Reading residue replacements in a minibinder against a CHRD domain

The target is a CHRD domain-containing protein from Acetobacteraceae: MRCHSEFCGRSQYMIRSYLFAGLTLAAPVLAVAPAEARTQHVTGQFTPAAGVTETPSGSVTATLDDKKNLVTYHITWKGLSGPVMAAHFHGPADPGQDAGVLAPISGPYTSPLRGAVILTPEQVTALRAGRVYVNLHTAAHPDGEARAQLQVR

The starting design is a 67-residue minibinder: NEERRFRAFERFLNTKAGKRLLKEVREKYPDLTEEIIRSLLRNKLHQAFPEATPEELQRVVDRMVAQ

Backbone model:
């Protein structure tokens, strides 16, 4: 009881001193700017899938916010046999290898196509390793007509 | 039955719970345009309901945003 007021007074002065010194000491924490290190650029170029005689072209550009595992993408294409019917992120796979769907890319499928997806940490790891690709599917090529292997810079 | 679960979730999203979810998404991603937020929501719904059609996903998200 008697230590309460003196102890509380000391705690209050220490709290107030820590707030001023804490604000000063928090300056080193504020000087650590983690936000700018979180964004990476992702690019890929469409090439024809195996066995495709059409000459599709186009690109994927995106940003990866690795704190939020958010990929915001911008996809363009031309020279496909017909309308895009489906699109996905696939992986993990090296160039020339196929893999399952990691995440959907929703329509409407008009070029340019803009959107965002949240990936799991494992999927982000595959993306950083260059083991994720985008595939565009058409009626003539339901297994895929154009493929863009993605690289994080 | 995924279709029944999808319809139930669609009705849930047409309540104020759906409004609250949309507000939380906008607050978490303040730099995204509404177009991109709609895409994110369609992709999340599609991951949860792989058999949903593009038209169903678009309709559900457009209604969430409009309310």
């Amino acid at each position: 009881m008697r230590c309460h007021s003196e102890f509380c007074g000391r705690s209050q002065y220490m709290i107030r001193s820590y707030l001023f010194a804490g604000l000063t000491l928090a300056a080193p924490v504020l000087a650590v700017a983690p936000a700018e290190a979180r964004t990476q650029h992702v690019t890929g170029q469409f090439t024809p899938a195996a066995g495709v005689t059409e000459t599709p072209s186009g690109s994927v550009t995106a940003t990866l916010d690795d704190k939020k595992n958010l990929v915001t993408y911008h996809i363009t294409w031309k020279g496909l046999s017909g309308p895009v019917m489906a699109a996905h992120f696939h992986g993990p796979a090296d160039p020339g290898q196929d893999a399952g769907v990691l995440a959907p890319i929703s329509g409407p499928y008009t070029s340019p196509l803009r959107g965002a997806v949240i990936l799991t940490p494992e999927q982000v790891t595959a993306l950083r390793a260059g083991r994720v690709y985008v595939n565009l599917h058409t009626a003539a090529h339901p297994d895929g007509e154009a493929r863009a292997q993605l690289q994080v810079r | 039955n995924e279709e029944r679960r999808f319809r139930a979730f669609e009705r849930f999203l047409n309540t104020k719970a759906g409004k609250r979810l949309l507000k939380e998404v906008r607050e978490k991603y303040p730099d995204l345009t509404e177009e991109i937020i709609r895409s994110l929501l369609r992709n999340k719904l599609h991951q949860a309901f792989p058999e949903a059609t593009p038209e169903e996903l678009q309709r559900v998200v457009d209604r969430m945003v409009a309310q």

All structures here are computed, and each verdict on binding is a prediction drawn from a modeled interface, not a measurement.

Say we put L40M into the binder, whose L40, in helix 3, rests against the target's strand residues L70, A116, V117 and I118. Do we predict a gain, a loss or no real change in binding? A large loss. M40 keeps A116 and I118 but lets go of L70 and V117. Methionine is also hydrophobic, so shape is the likely issue: branched leucine seems to cover this patch better than a slender, flexible chain. The starting design remains the working design.

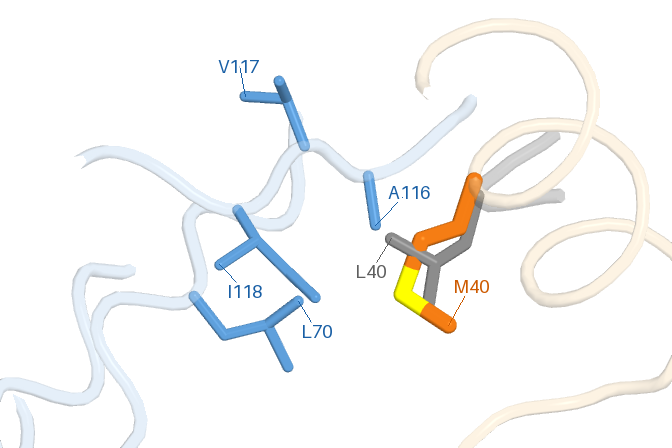
L40M is shown beside the target's L70, A116, V117 and I118, with the old side chain gray, the new one orange and target residues blue. These views use one predicted model apiece and draw its polar contacts as dashes; only those that persist from model to model count as bonds in the text.

The candidate K28I/E35Q/L40Y/K44E changes L40 along with K28, which has a backbone hydrogen bond with the target's K68, and E35 and K44, which graze the target's R114 and I118 respectively. Is it modeled as tighter or looser than the working design? Much looser, and it is dropped. It has no reliable placement on the target, so its contacts cannot be read. Tyrosine may be too bulky for position 40, but the four replacements cannot be judged separately.

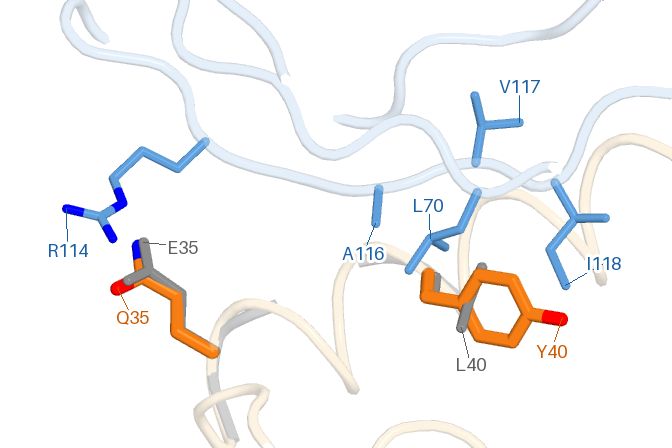
L40Y and E35Q are overlaid on the earlier design's pose, near the target's L70, R114, A116, V117 and I118.

The binder's loop residue Y29 lies against the target's K68, L70 and I118. Is Y29H predicted to bind more strongly than the working design? Yes, and it becomes the working design. H29 only brushes those three residues, but the binder's N43 gains contact with the target's V117, and its Q47 forms a hydrogen bond to the backbone of the target's I118. The smaller ring may let helix 3 settle more closely onto the strand.

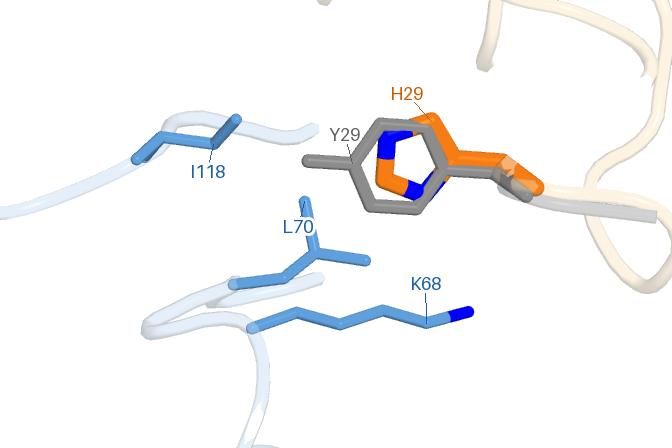
Y29H is shown with the target's K68, L70 and I118.

In N14K/L22M/I36E/V60K, only the binder's I36, in helix 3, starts with steady target contacts, at R114 and G115. What is the expected outcome? Probably diminished binding, so the working design stands. E36 retains G115 but loses R114, and the other three positions stay off the target, while the binder's F6 picks up the target's G107 and P108. Isoleucine may suit the nonpolar stem of that arginine better than glutamate suits its charge, although the other replacements could be responsible.

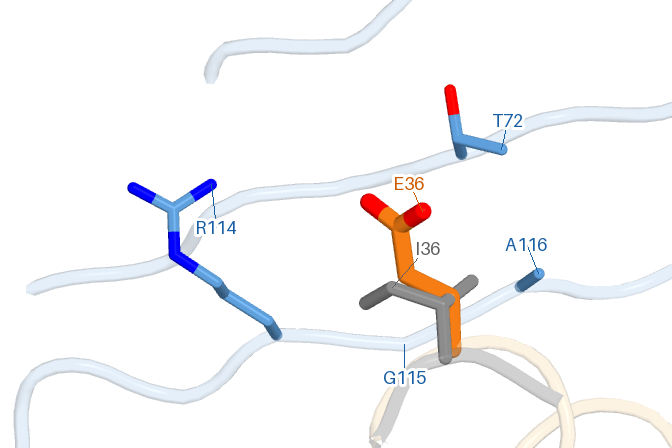
I36E is shown with the target's T72, R114, G115 and A116.

Suppose we make K44M, at a helix 3 position that only skims the target's I118. Does the model give a gain, a loss or no real change? No real change, and K44 stays. M44 meets the target's I15 and Y18, outside the main site. These hydrophobic contacts apparently add little.

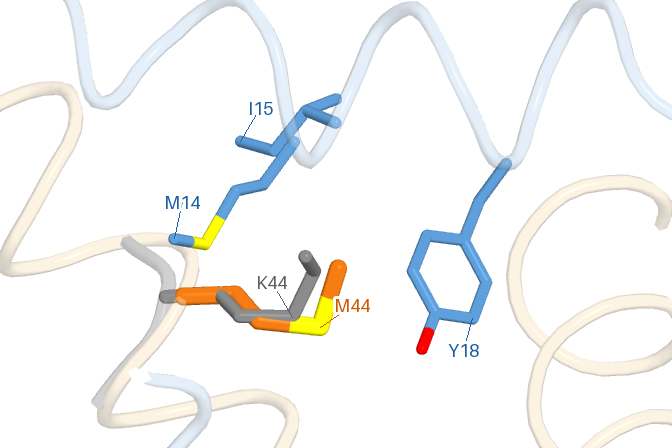
K44M is shown near the target's M14, I15 and Y18, with the old binder overlaid on the new pose.

Consider H46Q/Q47S/P54T. The binder's H46 and Q47 both touch the target's P104, Q47 also hydrogen-bonds to the backbone of the target's I118, and P54, in helix 4, has no lasting contact. Is the candidate predicted to be tighter or looser than the working design? Tighter, and all three replacements are carried forward. Q46 and S47 still touch P104, though the bond to I118 goes, as does the contact between the binder's N43 and the target's V117. T54 now sits against the target's G107 and P108, and the binder's Q58 also reaches P108. Bringing helix 4 onto this loop plausibly outweighs the losses, but no single replacement can claim the credit.

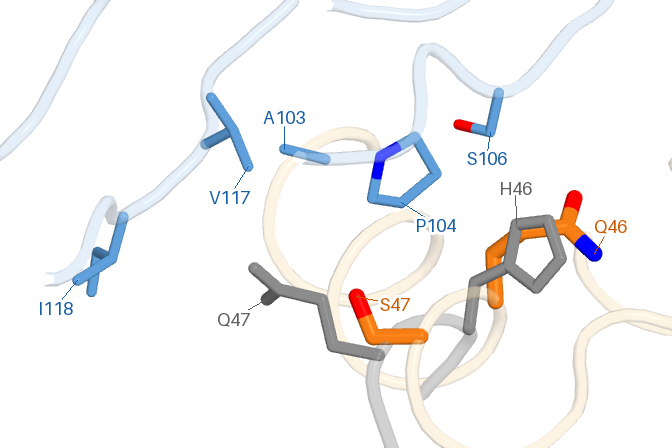
Q47S and H46Q are shown with the target's A103, P104, S106, V117 and I118.

The binder's V65, late in helix 4, makes no steady contact with the target. Is V65K computed to be a stronger binder than the working design? No, far weaker, so valine is kept. K65 is also off the target, and the only new contact is between the binder's I36 and the target's T72. The contacts do not explain the drop; perhaps valine supports the binder's own fold.

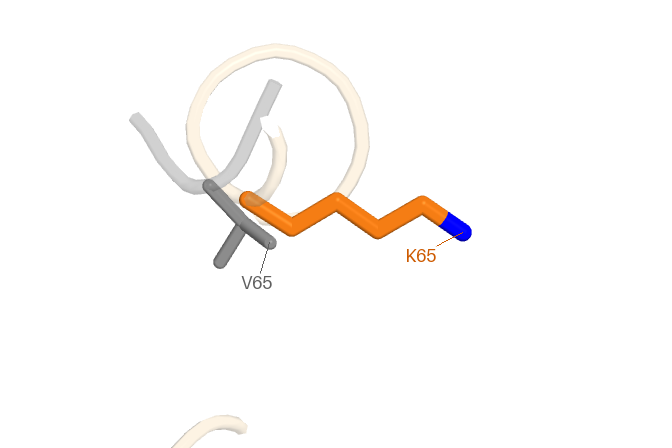
V65K is shown with no target residue near enough to draw.

What is the expected outcome of L32K/E35L/L40Y/R42Q? In the binder, loop residue L32 leans on the target's L70, E35 grazes R114, L40 covers L70 and A116 through I118, and R42 hydrogen-bonds to the backbone of G107. Binding is probably greatly diminished, and the candidate is set aside. The model cannot place it with confidence. Making two leucines at the interface charged or bulky while shortening a hydrogen-bond donor offers several possible causes, none isolated here.

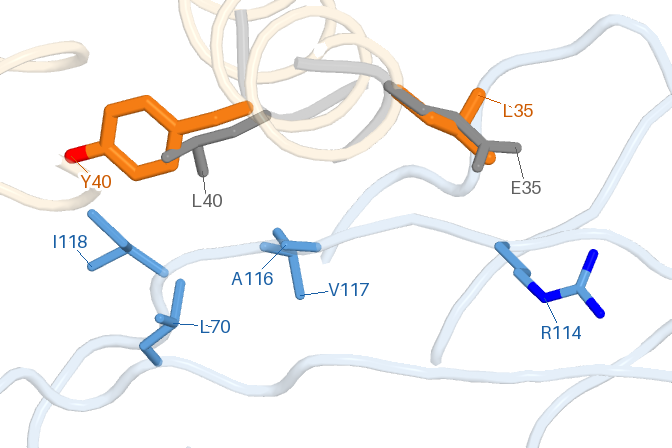
E35L and L40Y are overlaid on the earlier design's pose, near the target's L70, R114, A116, V117 and I118.

Say we shorten the binder's E35, which lightly touches the target's R114, with E35D. Is the prediction a gain, a loss or no real change? No real change, so E35 remains. D35 does form a salt bridge with R114. Surface charge pairs often yield little because both partners must shed favorable contact with water, which may be the case here.

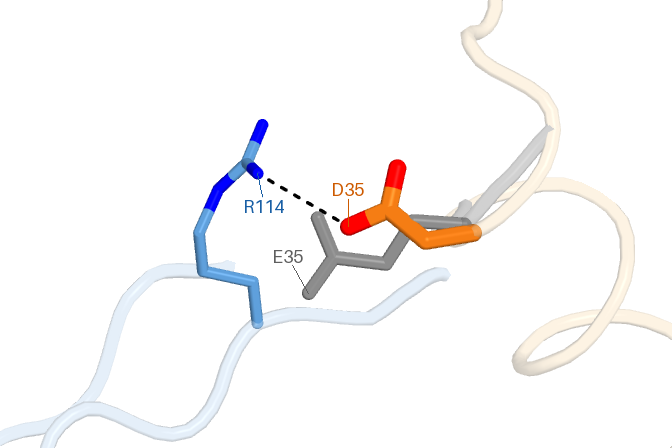
E35D is shown with the target's R114.

K28E/L32F/N43Q/Q58N alters the binder residues that meet the target's K68, L70 and P108, along with N43 in helix 3. That asparagine touches the target's P104 and hydrogen-bonds to Y73, to S106, and to the backbones of S106 and A116. Is the candidate modeled as tighter or looser than the working design? Far looser, and it is not kept. No trustworthy binding arrangement emerges. Glutamine's extra carbon could push the amide out of register with its partners, although the other three replacements may contribute.

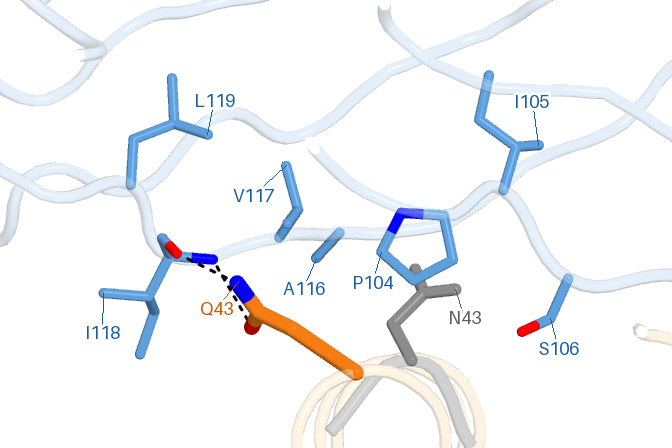
N43Q is shown with the target's P104 to S106 and A116 to L119.

The binder's R42 bonds to the backbone of the target's G107, its Q46 and S47 touch the target's P104, and its T54 meets G107 and P108. Is R42Y/Q46Y/S47L/T54S predicted to bind more strongly than the working design? No, much more weakly, and the working design is unchanged. Both tyrosines reach P104, and Y42 also touches S106, but the G107 bond is gone. L47 leaves the target, and S54 merely brushes its Y109. The binder's N43 regains V117 but loses its bonds to Y73 and the S106 backbone, while L32 parts from L70. Together, the replacements appear to shift the binder off its polar anchors.

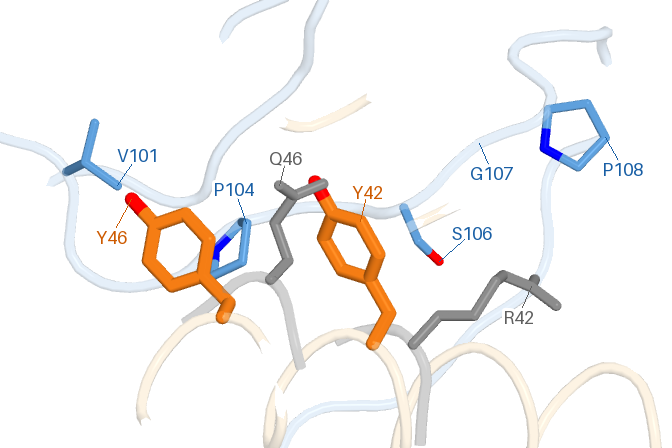
R42Y and Q46Y are shown with the target's V101, P104, S106, G107 and P108.

What is the expected outcome of R42I alone, at the binder position that hydrogen-bonds to the target's G107 backbone? Probably a steep fall in binding, so arginine stays. I42 touches the target's S106, but its side chain cannot donate a hydrogen bond, and the binder's T54 and Q58 lose their hold on the G107–P108 loop. Arginine's long, polar reach seems to secure this side of the interface, consistent with the poor predictions for candidates carrying glutamine or tyrosine here.

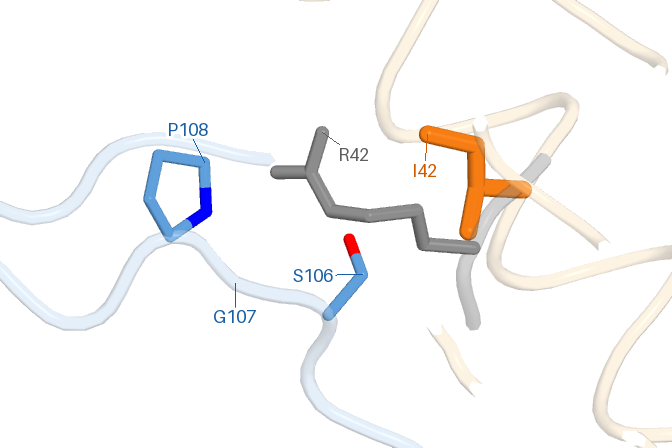
R42I is shown with the target's S106, G107 and P108.

Suppose we build L32Y/E35D/S47W, changing binder residues that respectively touch the target's L70, graze R114 and touch P104. Should we expect a gain, a loss or no real change? A large predicted loss, and none is adopted. Y32 still meets L70, D35 has no steady partner, and W47 spreads over the target's L102, A103 and P104. Meanwhile the binder's I36 loses R114 and G115, and N43 loses P104. Either large ring could be lifting helix 3 away; E35D is a less likely cause, having made little difference alone.

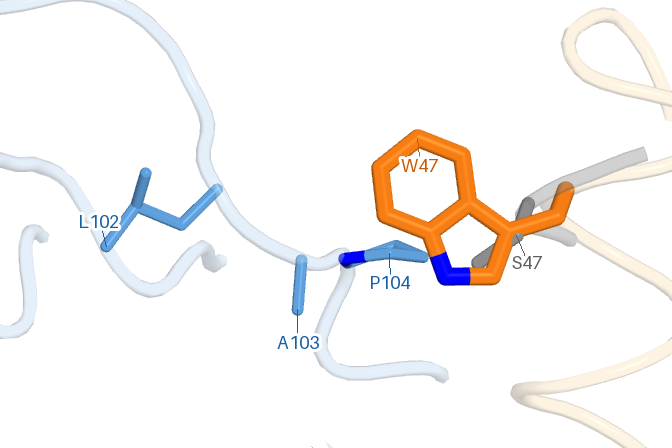
S47W is shown with the target's L102, A103 and P104.

In the binder, K28 bonds with the target's K68, P30 skims K68, I36 lies on R114 and G115, and S39 sits against G115 while hydrogen-bonding to the A116 backbone. Relative to the working design, is K28R/P30F/I36M/S39L predicted to be tighter or looser? Much looser, so it is discarded. Its position on the target is too uncertain to assign contacts. Leucine lacks serine's hydroxyl and may crowd the close approach to G115, but this is only one of four possible contributions.

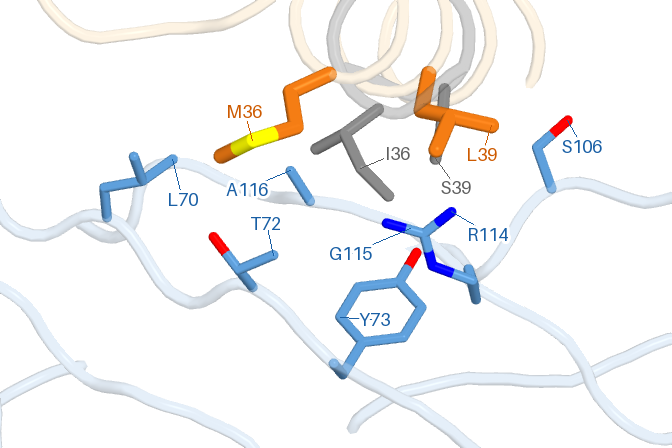
I36M and S39L are shown with the target's L70, T72, Y73, S106, R114, G115 and A116.

F6A/R20T/L45V/A48I changes residues in the binder's first three helices, none in steady contact with the target. Is it computed to be a stronger binder than the working design? Yes, and it becomes the working design. The new residues also stay off the target. However, the binder's H29 now rests on the target's K68 and L70, and R42 adds a hydrogen bond to S106, though Q58 loses P108. The group may adjust how the helices fit together and so present the existing interface better.

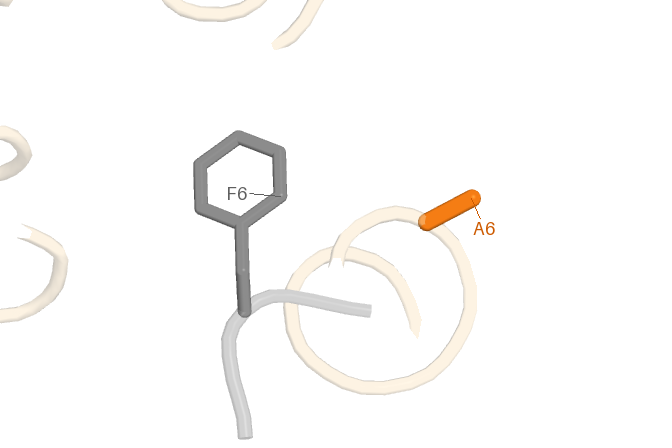
F6A is shown with the old binder overlaid on the new pose and no target residue within drawing range.

What is the expected outcome of L32Y by itself, where the binder's leucine leans on the target's L70? Probably much diminished binding, so leucine is retained. Y32 keeps that contact, but the binder's H29 loses L70, and I36 again loses the target's R114 and G115. The ring seems to act as a wedge that displaces its neighbors, and it could account for much of the predicted loss in L32Y/E35D/S47W.

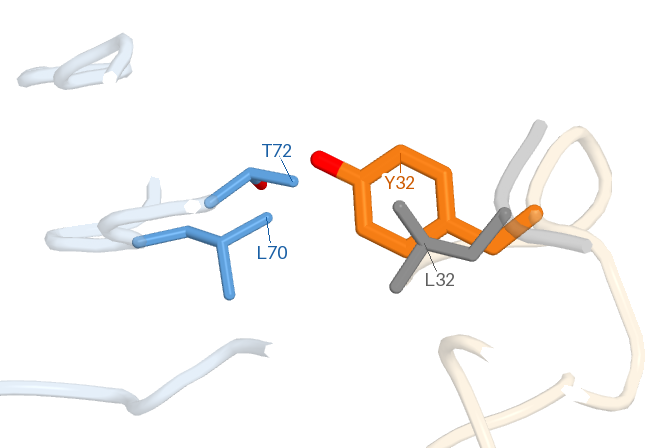
L32Y is shown with the target's L70 and T72.

The best design overall carries F6A/R20T/Y29H/L45V/H46Q/Q47S/A48I/P54T. It has a confidently modeled interface and is predicted to bind far better than the start. Its sequence is: NEERRARAFERFLNTKAGKTLLKEVREKHPDLTEEIIRSLLRNKVQSIFPEATTEELQRVVDRMVAQ

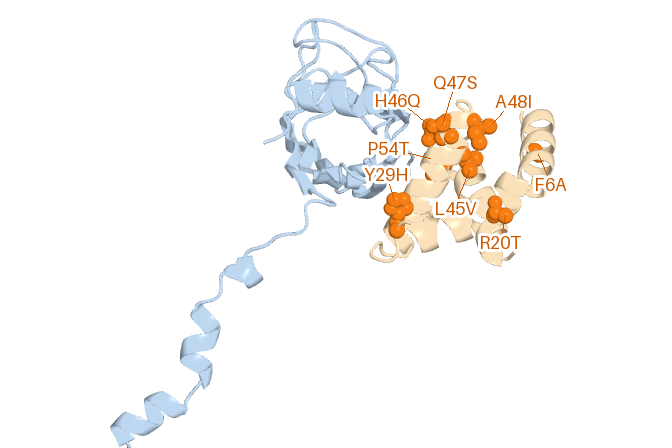
The whole final complex is shown with the target pale blue, the binder pale orange and the side chains that differ from the start as orange spheres.

For this target, the predictions favor a binder that lays helix 3 along the R114–I118 strand and the P104–P108 loop. On the strand side, they favor branched hydrophobic residues: L40 over the target's A116, V117 and I118, L32 against L70 and, less certainly, I36 over R114 and G115. Histidine is preferred to tyrosine at binder position 29, beside the target's K68 and L70, while K28 keeps its backbone hydrogen bond with K68.

The polar contacts appear to need particular lengths. The binder's R42 reaches the target's S106 and G107 backbone, the small S39 bonds to the A116 backbone, and N43 ties together Y73, S106 and A116. Of these, only R42 is tested alone. At the loop, the favored design places Q46 against the target's P104 and T54 against G107 and P108.

The predictions argue against methionine at binder position 40, tyrosine at 32, isoleucine at 42 and lysine at 65 and, on the weaker evidence of combined replacements, against bulky residues at 39, 40 and 47. An added salt bridge at 35 or a hydrophobic contact at 44 brings no predicted benefit. They favor keeping the central contacts well seated over adding new ones, and that seating can depend on residues that never touch the target.